The target is a DUF6438 domain-containing protein from unclassified Bacteroides.

Target sequence: MNHSKITNMFDKSLAGKCFNAILMFLVSTLFFSCSGTRTITDEDLLIELQRTACYGFCPVYTVKIDKNGKGLFEGVENVEKIGRFSFSLKKDELAELENTFLRIDFYQLRNIYDGLVSDLPTTYITYIRDGRRKKIMDYYGAPATLRSLENRIETLVLSKKMKKIK

Starting minibinder: QSLAQIIAQIRNHIIKIQARIRAAERGLRRRERRRQRGESPRQREIDDTNDEIDRVKLRRLRRMLRELQRALAAALAQ

A model of the two together, with the target as the first chain:
């Protein structure tokens, strides 16, 4: 039992050690994949807010928020956080944003608020619910209720703890 | 600020506006090619919205370009 079985056990143990090392490596890579780069698909997207450049010092960034309150922030210029970050909204915070879209009758707003004024930033705001998608171009003359919603999303998002995405 | 500096600033602004015009025009052409190849109803809705946006941007940008070209002509006539 002893030398032959021990030798066979060492042979199987060496193969088992290689198998276990490969398995631990595969498990570790799976966990790293879970903490890796995050995207939001169009199927999951709920809210997108984008602020673009102006002639002055306007914040330039994009925010995407999914149906579960998971968010991506990308800061480009004139914002505290430059690059790509993740954040999360609480359920009640997300519900309050959605209630605000309904309260201002977002789907009945114009698609475009434009004017002949130069050197303003453009804000794009998109809402996707129950297969219905609306994107608004807000340059000039938008209702105060829409501008307040845009500012609320920005203020809420910037208040969240953010984690850099590599 | 010298007249030459003013002229250079206007020329630089014209170049930037022309680049933005070309980018919007490329967007319109790209989305039209996608329609001709066939696209889903959802993608068509997205493309139609972005076409409306680019047409609005083009109207504003082309007006700004005309104003800058007039300003350039006036500065060169000094």
């Amino acid at each position: 039992m002893n030398h032959s079985k021990i030798t066979n056990m060492f042979d199987k143990s060496l193969a088992g050690k290689c198998f276990n090392a490969i398995l631990m490596f595969l498990v570790s890579t799976l966990f790293f994949s879970c903490s890796g780069t995050r995207t939001i698909t169009d199927e999951d997207l709920l809210i997108e807010l984008q602020r673009t450049a102006c002639y002055g010092f306007c914040p330039v960034y994009t925010v995407k928020i999914d149906k579960n309150g998971k968010g991506l922030f990308e800061g480009v210029e004139n914002v505290e956080k430059i690059g790509r970050f993740s954040f999360s909204l609480k359920k009640d915070e997300l519900a309050e944003l959605e209630n605000t879209f309904l309260r201002i009758d977002f789907y009945q707003l114009r698609n475009i608020y434009d004017g002949l004024v130069s050197d303003l930033p453009t804000t794009y705001i998109t809402y996707i619910r129950d297969g219905r998608r609306k994107k608004i171009m807000d340059y000039y003359g938008a209702p105060a209720t829409l501008r307040s919603l845009e500012n609320r999303i920005e203020t809420l998002v910037l208040s969240k703890k953010m984690k850099k995405i590599k | 600020q010298s007249l030459a500096q003013i002229i250079a600033q206007i020329r630089n602004h014209i170049i930037k506006i022309q680049a933005r015009i070309r980018a919007a025009e490329r967007g319109l052409r790209r989305r039209e090619r996608r329609r001709q190849r066939g696209e889903s109803p959802r993608q068509r809705e997205i493309d139609d919205t972005n076409d409306e946006i680019d047409r609005v941007k083009l109207r504003r940008l082309r007006r700004m370009l005309r104003e800058l070209q007039r300003a350039l002509a006036a500065a060169l006539a000094q």

Every structure and every statement about binding here comes from computation, not from experiment.

Q: Binder E45 grazes target R133, and binder E52 rests against target I112. What does E45M/E52M do?

A: Computed binding goes down sharply, and the mutant cannot be placed reliably on the target. Losing two negative charges may matter, but the effects of the two replacements cannot be separated here.

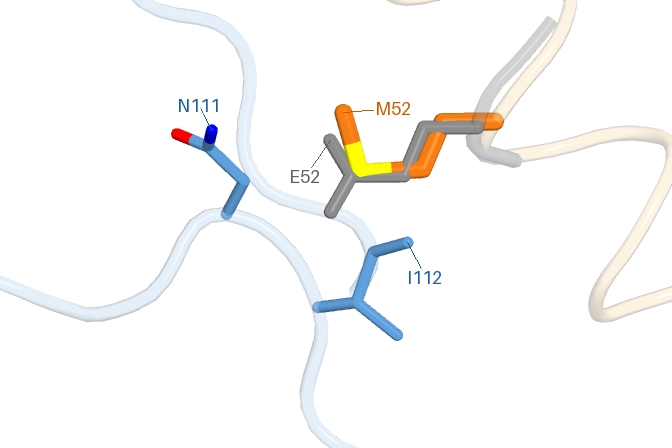
E52M is shown beside target N111 and I112, with the old side chain gray, the new one orange and target residues blue. In every panel, a dashed line is a polar contact in that particular model; the text goes by what most predictions agree on, which may be fewer bonds.

Q: Binder R60 forms a salt bridge with target D114 and leans on target Y139. How does R60L fare together with E45W, at the edge of target R133?

A: The pair is predicted to be severely damaging, and no dependable binding arrangement emerges. Leucine cannot make a salt bridge, a likely cost, though the bulky tryptophan may contribute.

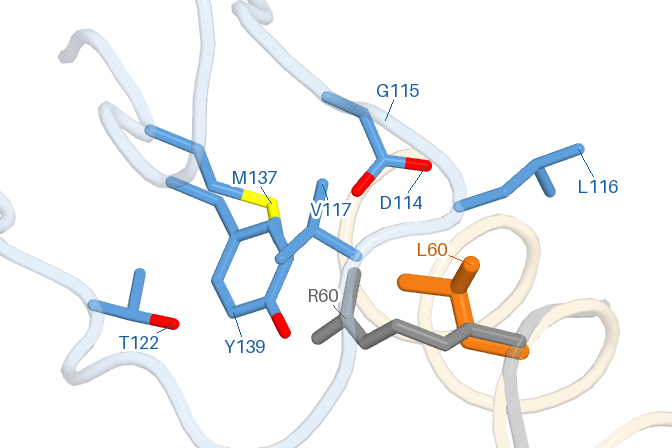
R60L is laid onto the earlier pose near target D114, M137 and Y139.

Q: Binder I53 nestles among target Y124, K135 and M137, while binder K57 just reaches Y124. What follows from I53V/K57M?

A: Computed binding goes down, and the mutant's placement is uncertain. The shorter valine may underfill this largely hydrophobic patch, but K57M could also be responsible.

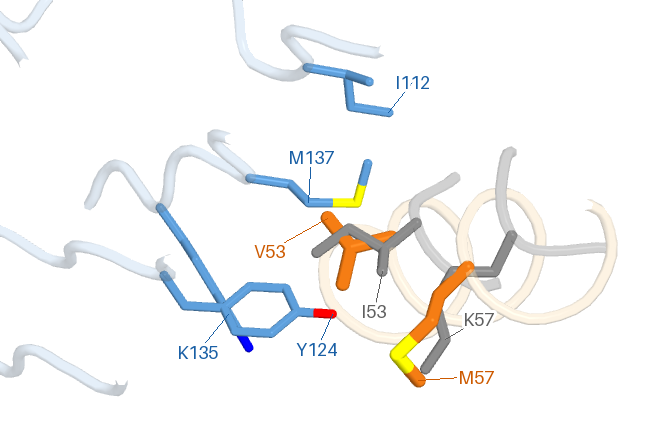
I53V and K57M are shown with target I112, Y124, K135 and M137.

Q: Binder I46 lies against target R133. What happens with I46L?

A: The replacement is predicted to be damaging, and the model settles on no clear complex. Leucine is the same size as isoleucine but branches differently, so shape may matter beside the arginine's long side chain.

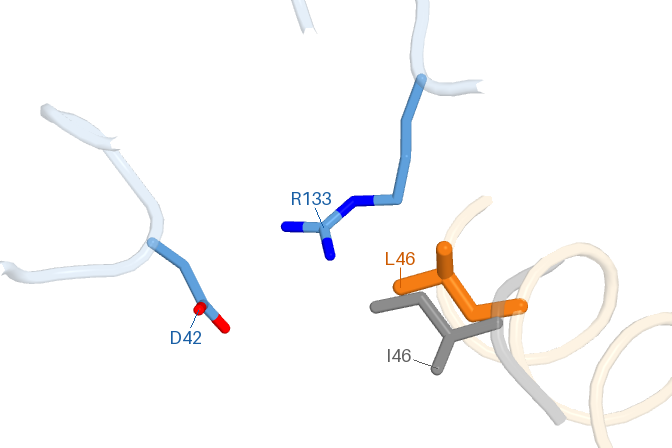
I46L is shown near target D42 and R133.

Q: Binder T49 brushes target K135, and binder M64 brushes target S118. What does T49S/M64Q bring?

A: Computed binding goes up substantially, and this mutant replaces the start as the best design so far. S49 lightly touches target R133 and K135, while Q64 makes fuller contact with S118. A polar amide may suit the target loop carrying S118 and D119 better than methionine does, although neither replacement is tested alone.

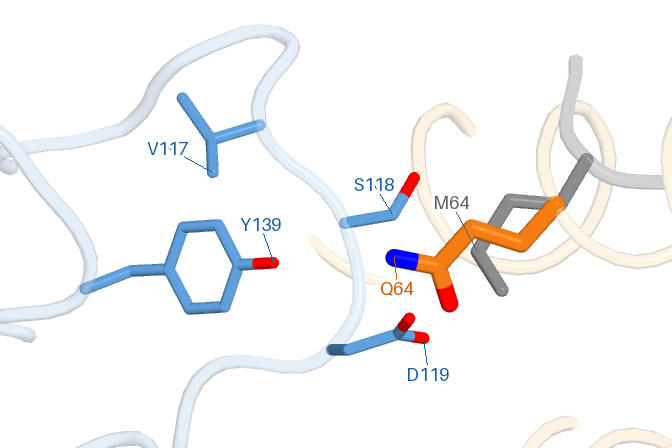
M64Q is shown with target V117, S118, D119 and Y139.

Q: In the best design so far, binder E52 still rests on target I112. What does E52M do by itself?

A: It is predicted to be strongly damaging. M52 keeps the I112 contact, and binder H13 even gains a hydrogen bond to target D119, so the contacts do not explain the drop. The glutamate's charge may help in a less direct way, and its loss could account for the earlier E45M/E52M result.

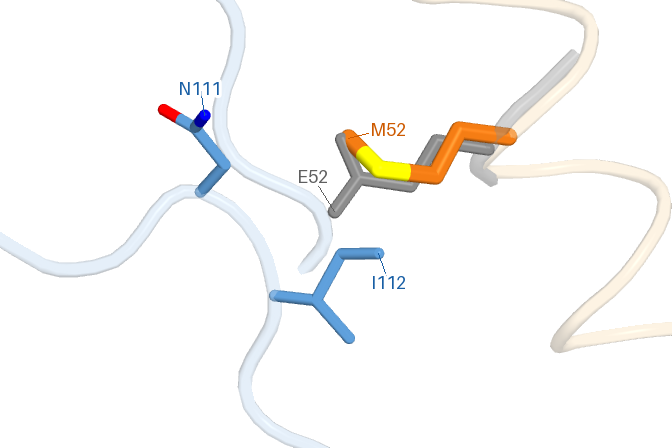
E52M is shown next to target N111 and I112.

Q: Binder I53 now contacts target I112 as well as Y124, K135 and M137. How does I53Y turn out?

A: Computed binding goes down steeply, with no trustworthy fit to the target. One possible reason is that tyrosine brings a polar hydroxyl into mostly greasy surroundings, where shedding its water is costly.

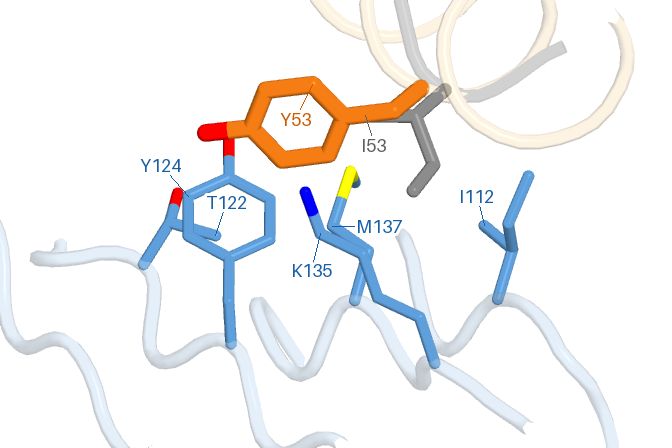
I53Y is laid onto the earlier pose among target I112, Y124, K135 and M137.

Q: Binder I46 sits alongside target R133. What is the effect of I46A?

A: Computed binding goes down. A46 still touches R133, but a methyl group probably covers less of it. Since leucine also falls short, both the bulk and the branching of isoleucine seem useful.

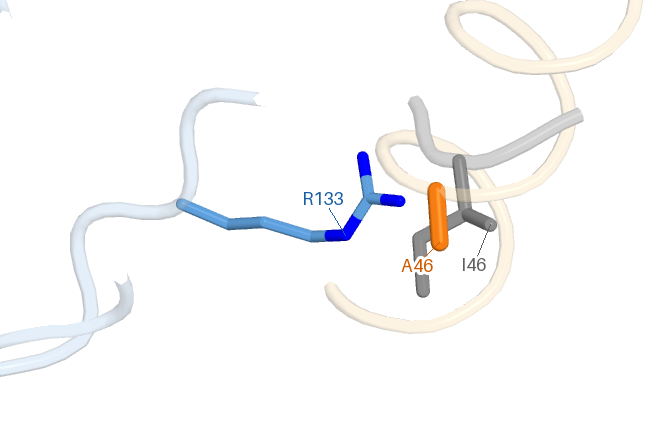
I46A is shown beside target R133.

Q: Binder E45 skims target R133, and binder R63 lies against target L116. What comes of E45Y/R63K?

A: This mutant is predicted to be highly damaging. Y45 presses against R133 and hydrogen-bonds to its backbone, while K63 keeps only a faint contact with L116. Lysine may cover the leucine less well than arginine's broad, flat end does, or losing the negative charge near R133 may outweigh the new contacts.

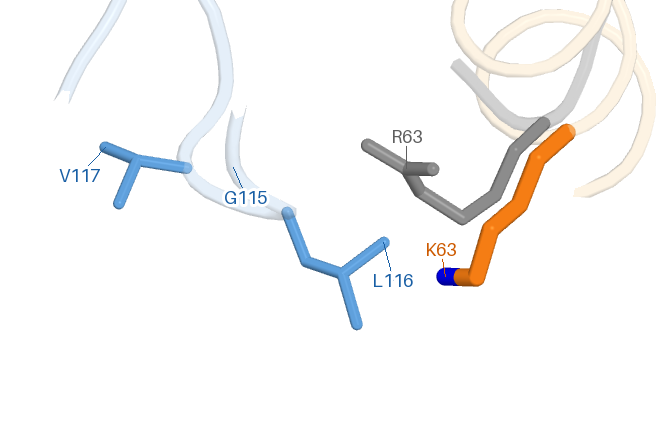
R63K is shown with target G115, L116 and V117.

Q: Binder E52 meets target I112, and binder Q64 meets target S118. Where does E52D/Q64K lead?

A: Computed binding goes down a long way, and the binder's position becomes uncertain. Aspartate keeps the charge but may be too short to reach I112, while lysine replaces a neutral amide with a positive charge. Either could be the cause.

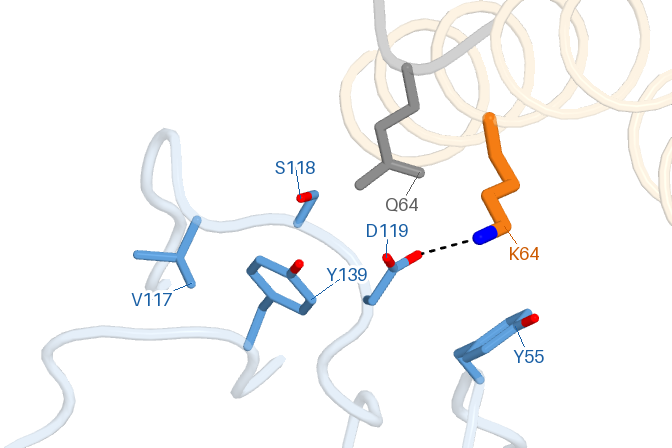
Q64K is shown among target Y55, S118, D119 and Y139.

Q: Binder E45 is at the fringe of target R133, and binder N50 hydrogen-bonds to target K135. What does E45R/N50K do?

A: The combination is predicted to be very damaging and yields no reliable complex. Each replacement puts a positive charge near a positive target residue, so repulsion is a plausible cause. Lysine also cannot accept the hydrogen bond from K135.

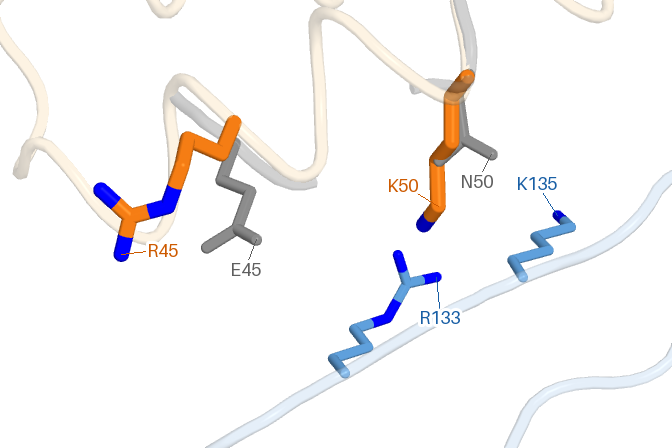
N50K and E45R are laid onto the earlier pose beside target R133 and K135.

Q: Binder I53 is surrounded by target I112, Y124, K135 and M137. What happens with I53F?

A: Computed binding goes up by a large margin, making this the best design so far. F53 keeps the same neighbors, and binder H13 and Q64 both gain hydrogen bonds to target D119. The ring probably fills the patch more completely than isoleucine. Because phenylalanine is tyrosine without the hydroxyl, the trouble with I53Y seems to lie in that group and not in the ring.

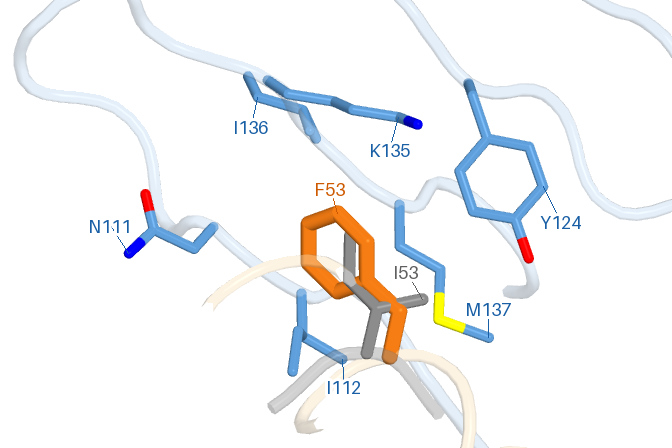
I53F is shown with target N111, I112, Y124, K135 and M137.

Q: Binder K16, on the first helix, leans on target Y55, and binder K57, on the second, now hydrogen-bonds to target Y124. How does K16R/K57L fare?

A: It is predicted to be advantageous and becomes the best design so far. R16 forms a salt bridge with target E77, and L57 settles against target M137. Binder I17, F53 and V56 gain contacts with target Y55, N111 and M137, respectively, while the hydrogen bonds from H13 and Q64 to D119 disappear. The new charge pair and added hydrophobic contact may outweigh the lost bonds, but neither replacement can be credited alone.

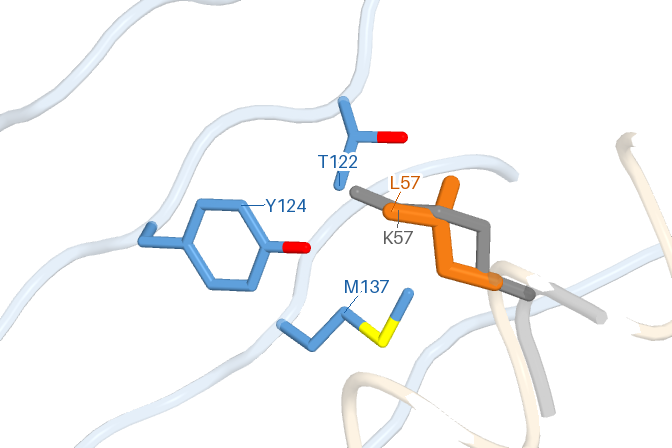
K57L is shown near target T122, Y124 and M137.

Q: Binder R60 now hydrogen-bonds to target T122, besides pairing with D114 and resting on Y139. What follows from R60V?

A: Computed binding goes down drastically, and the model finds no convincing placement. Short, nonpolar valine can supply neither the salt bridge nor the hydrogen bond, and probably falls short of Y139. This single replacement points to arginine as a key anchor.

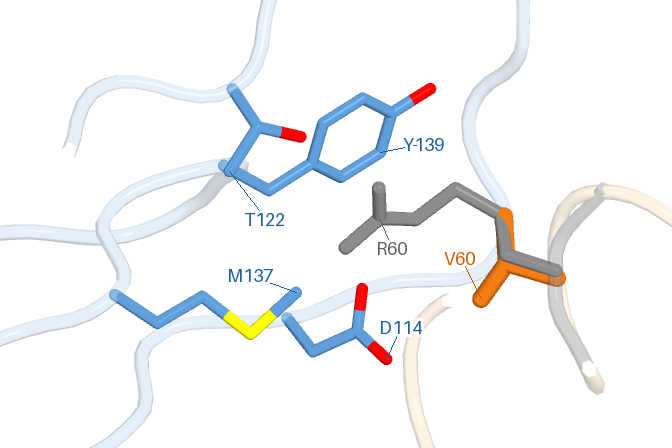
R60V is laid onto the earlier pose with target D114, T122, M137 and Y139.

Q: Binder H13 lies against target Y55, and binder R60 engages target D114, T122 and Y139. What does H13P/R60M do?

A: The pair is predicted to be heavily damaging, with no well-defined complex. Methionine is long but uncharged, so it cannot pair with D114. Proline may also disrupt the first helix, leaving each replacement's share unknown.

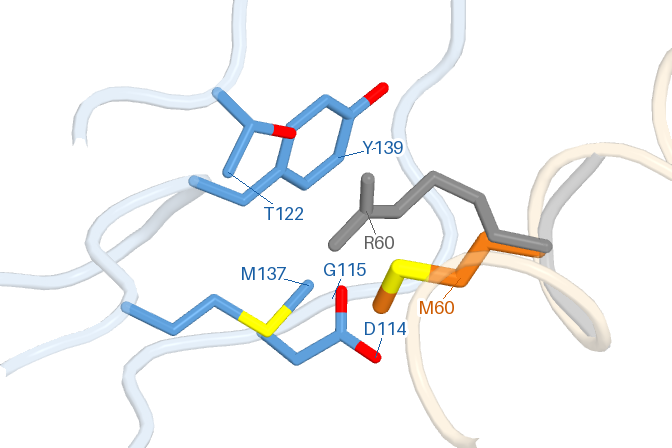
R60M is laid onto the earlier pose near target D114, T122 and Y139.

Q: Binder F53 contacts target N111, I112, Y124, K135 and M137. What is the result of F53Y?

A: Computed binding goes down. Y53 stays in the patch and hydrogen-bonds to the backbone of target N111 and K135. Binder H13 regains its bond to target D119, and binder R16 bonds to the backbone of target C54 and Y55. However, R16 loses its salt bridge with E77, binder I17 leaves Y55, and binder Q64 loses a hydrogen bond it had to target Y139. Accommodating the hydroxyl may shift the whole binder, costing more than the new bonds return.

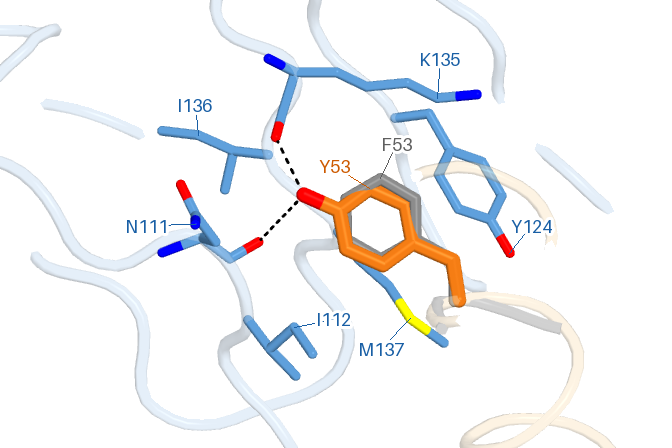
F53Y is shown among target N111, I112, Y124, K135 and M137.

The best design overall carries K16R/T49S/I53F/K57L/M64Q. Its computed binding is far above that of the start, and its interface is predicted with confidence.

Final minibinder: QSLAQIIAQIRNHIIRIQARIRAAERGLRRRERRRQRGESPRQREIDDSNDEFDRVLLRRLRRQLRELQRALAAALAQ

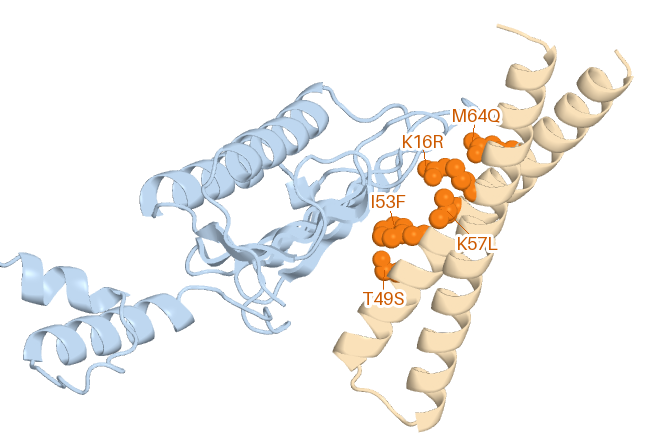
The final complex is shown with the target pale blue, the binder pale orange and the side chains that differ from the start as orange spheres.

For this target, the predictions favor a hydrophobic center on the binder's second helix. Phenylalanine at position 53 fits among target I112, Y124, K135 and M137, with binder V56 and L57 also covering M137. Arginine at 60 ties together target D114, T122 and Y139. Isoleucine is preferred at 46, against target R133, and glutamate at 52, beside target I112.

Around this center, the favored design has a mostly polar rim, supported by modelled contacts and paired replacements. Binder N50 hydrogen-bonds to target K135, R63 covers L116, Q64 bonds to Y139, and E67 bonds to S118. From the first helix, R16 pairs with target E77, while H13 and I17 join binder L68 around target Y55.

The predictions argue against tyrosine at 53, nonpolar residues at 60, methionine at 52, and leucine or alanine at 46. With less certainty, they also discourage positive charges facing target R133 and K135, and proline within the first helix. Extra hydrogen bonds do not by themselves raise computed binding, as several mutants gain them and still fall behind.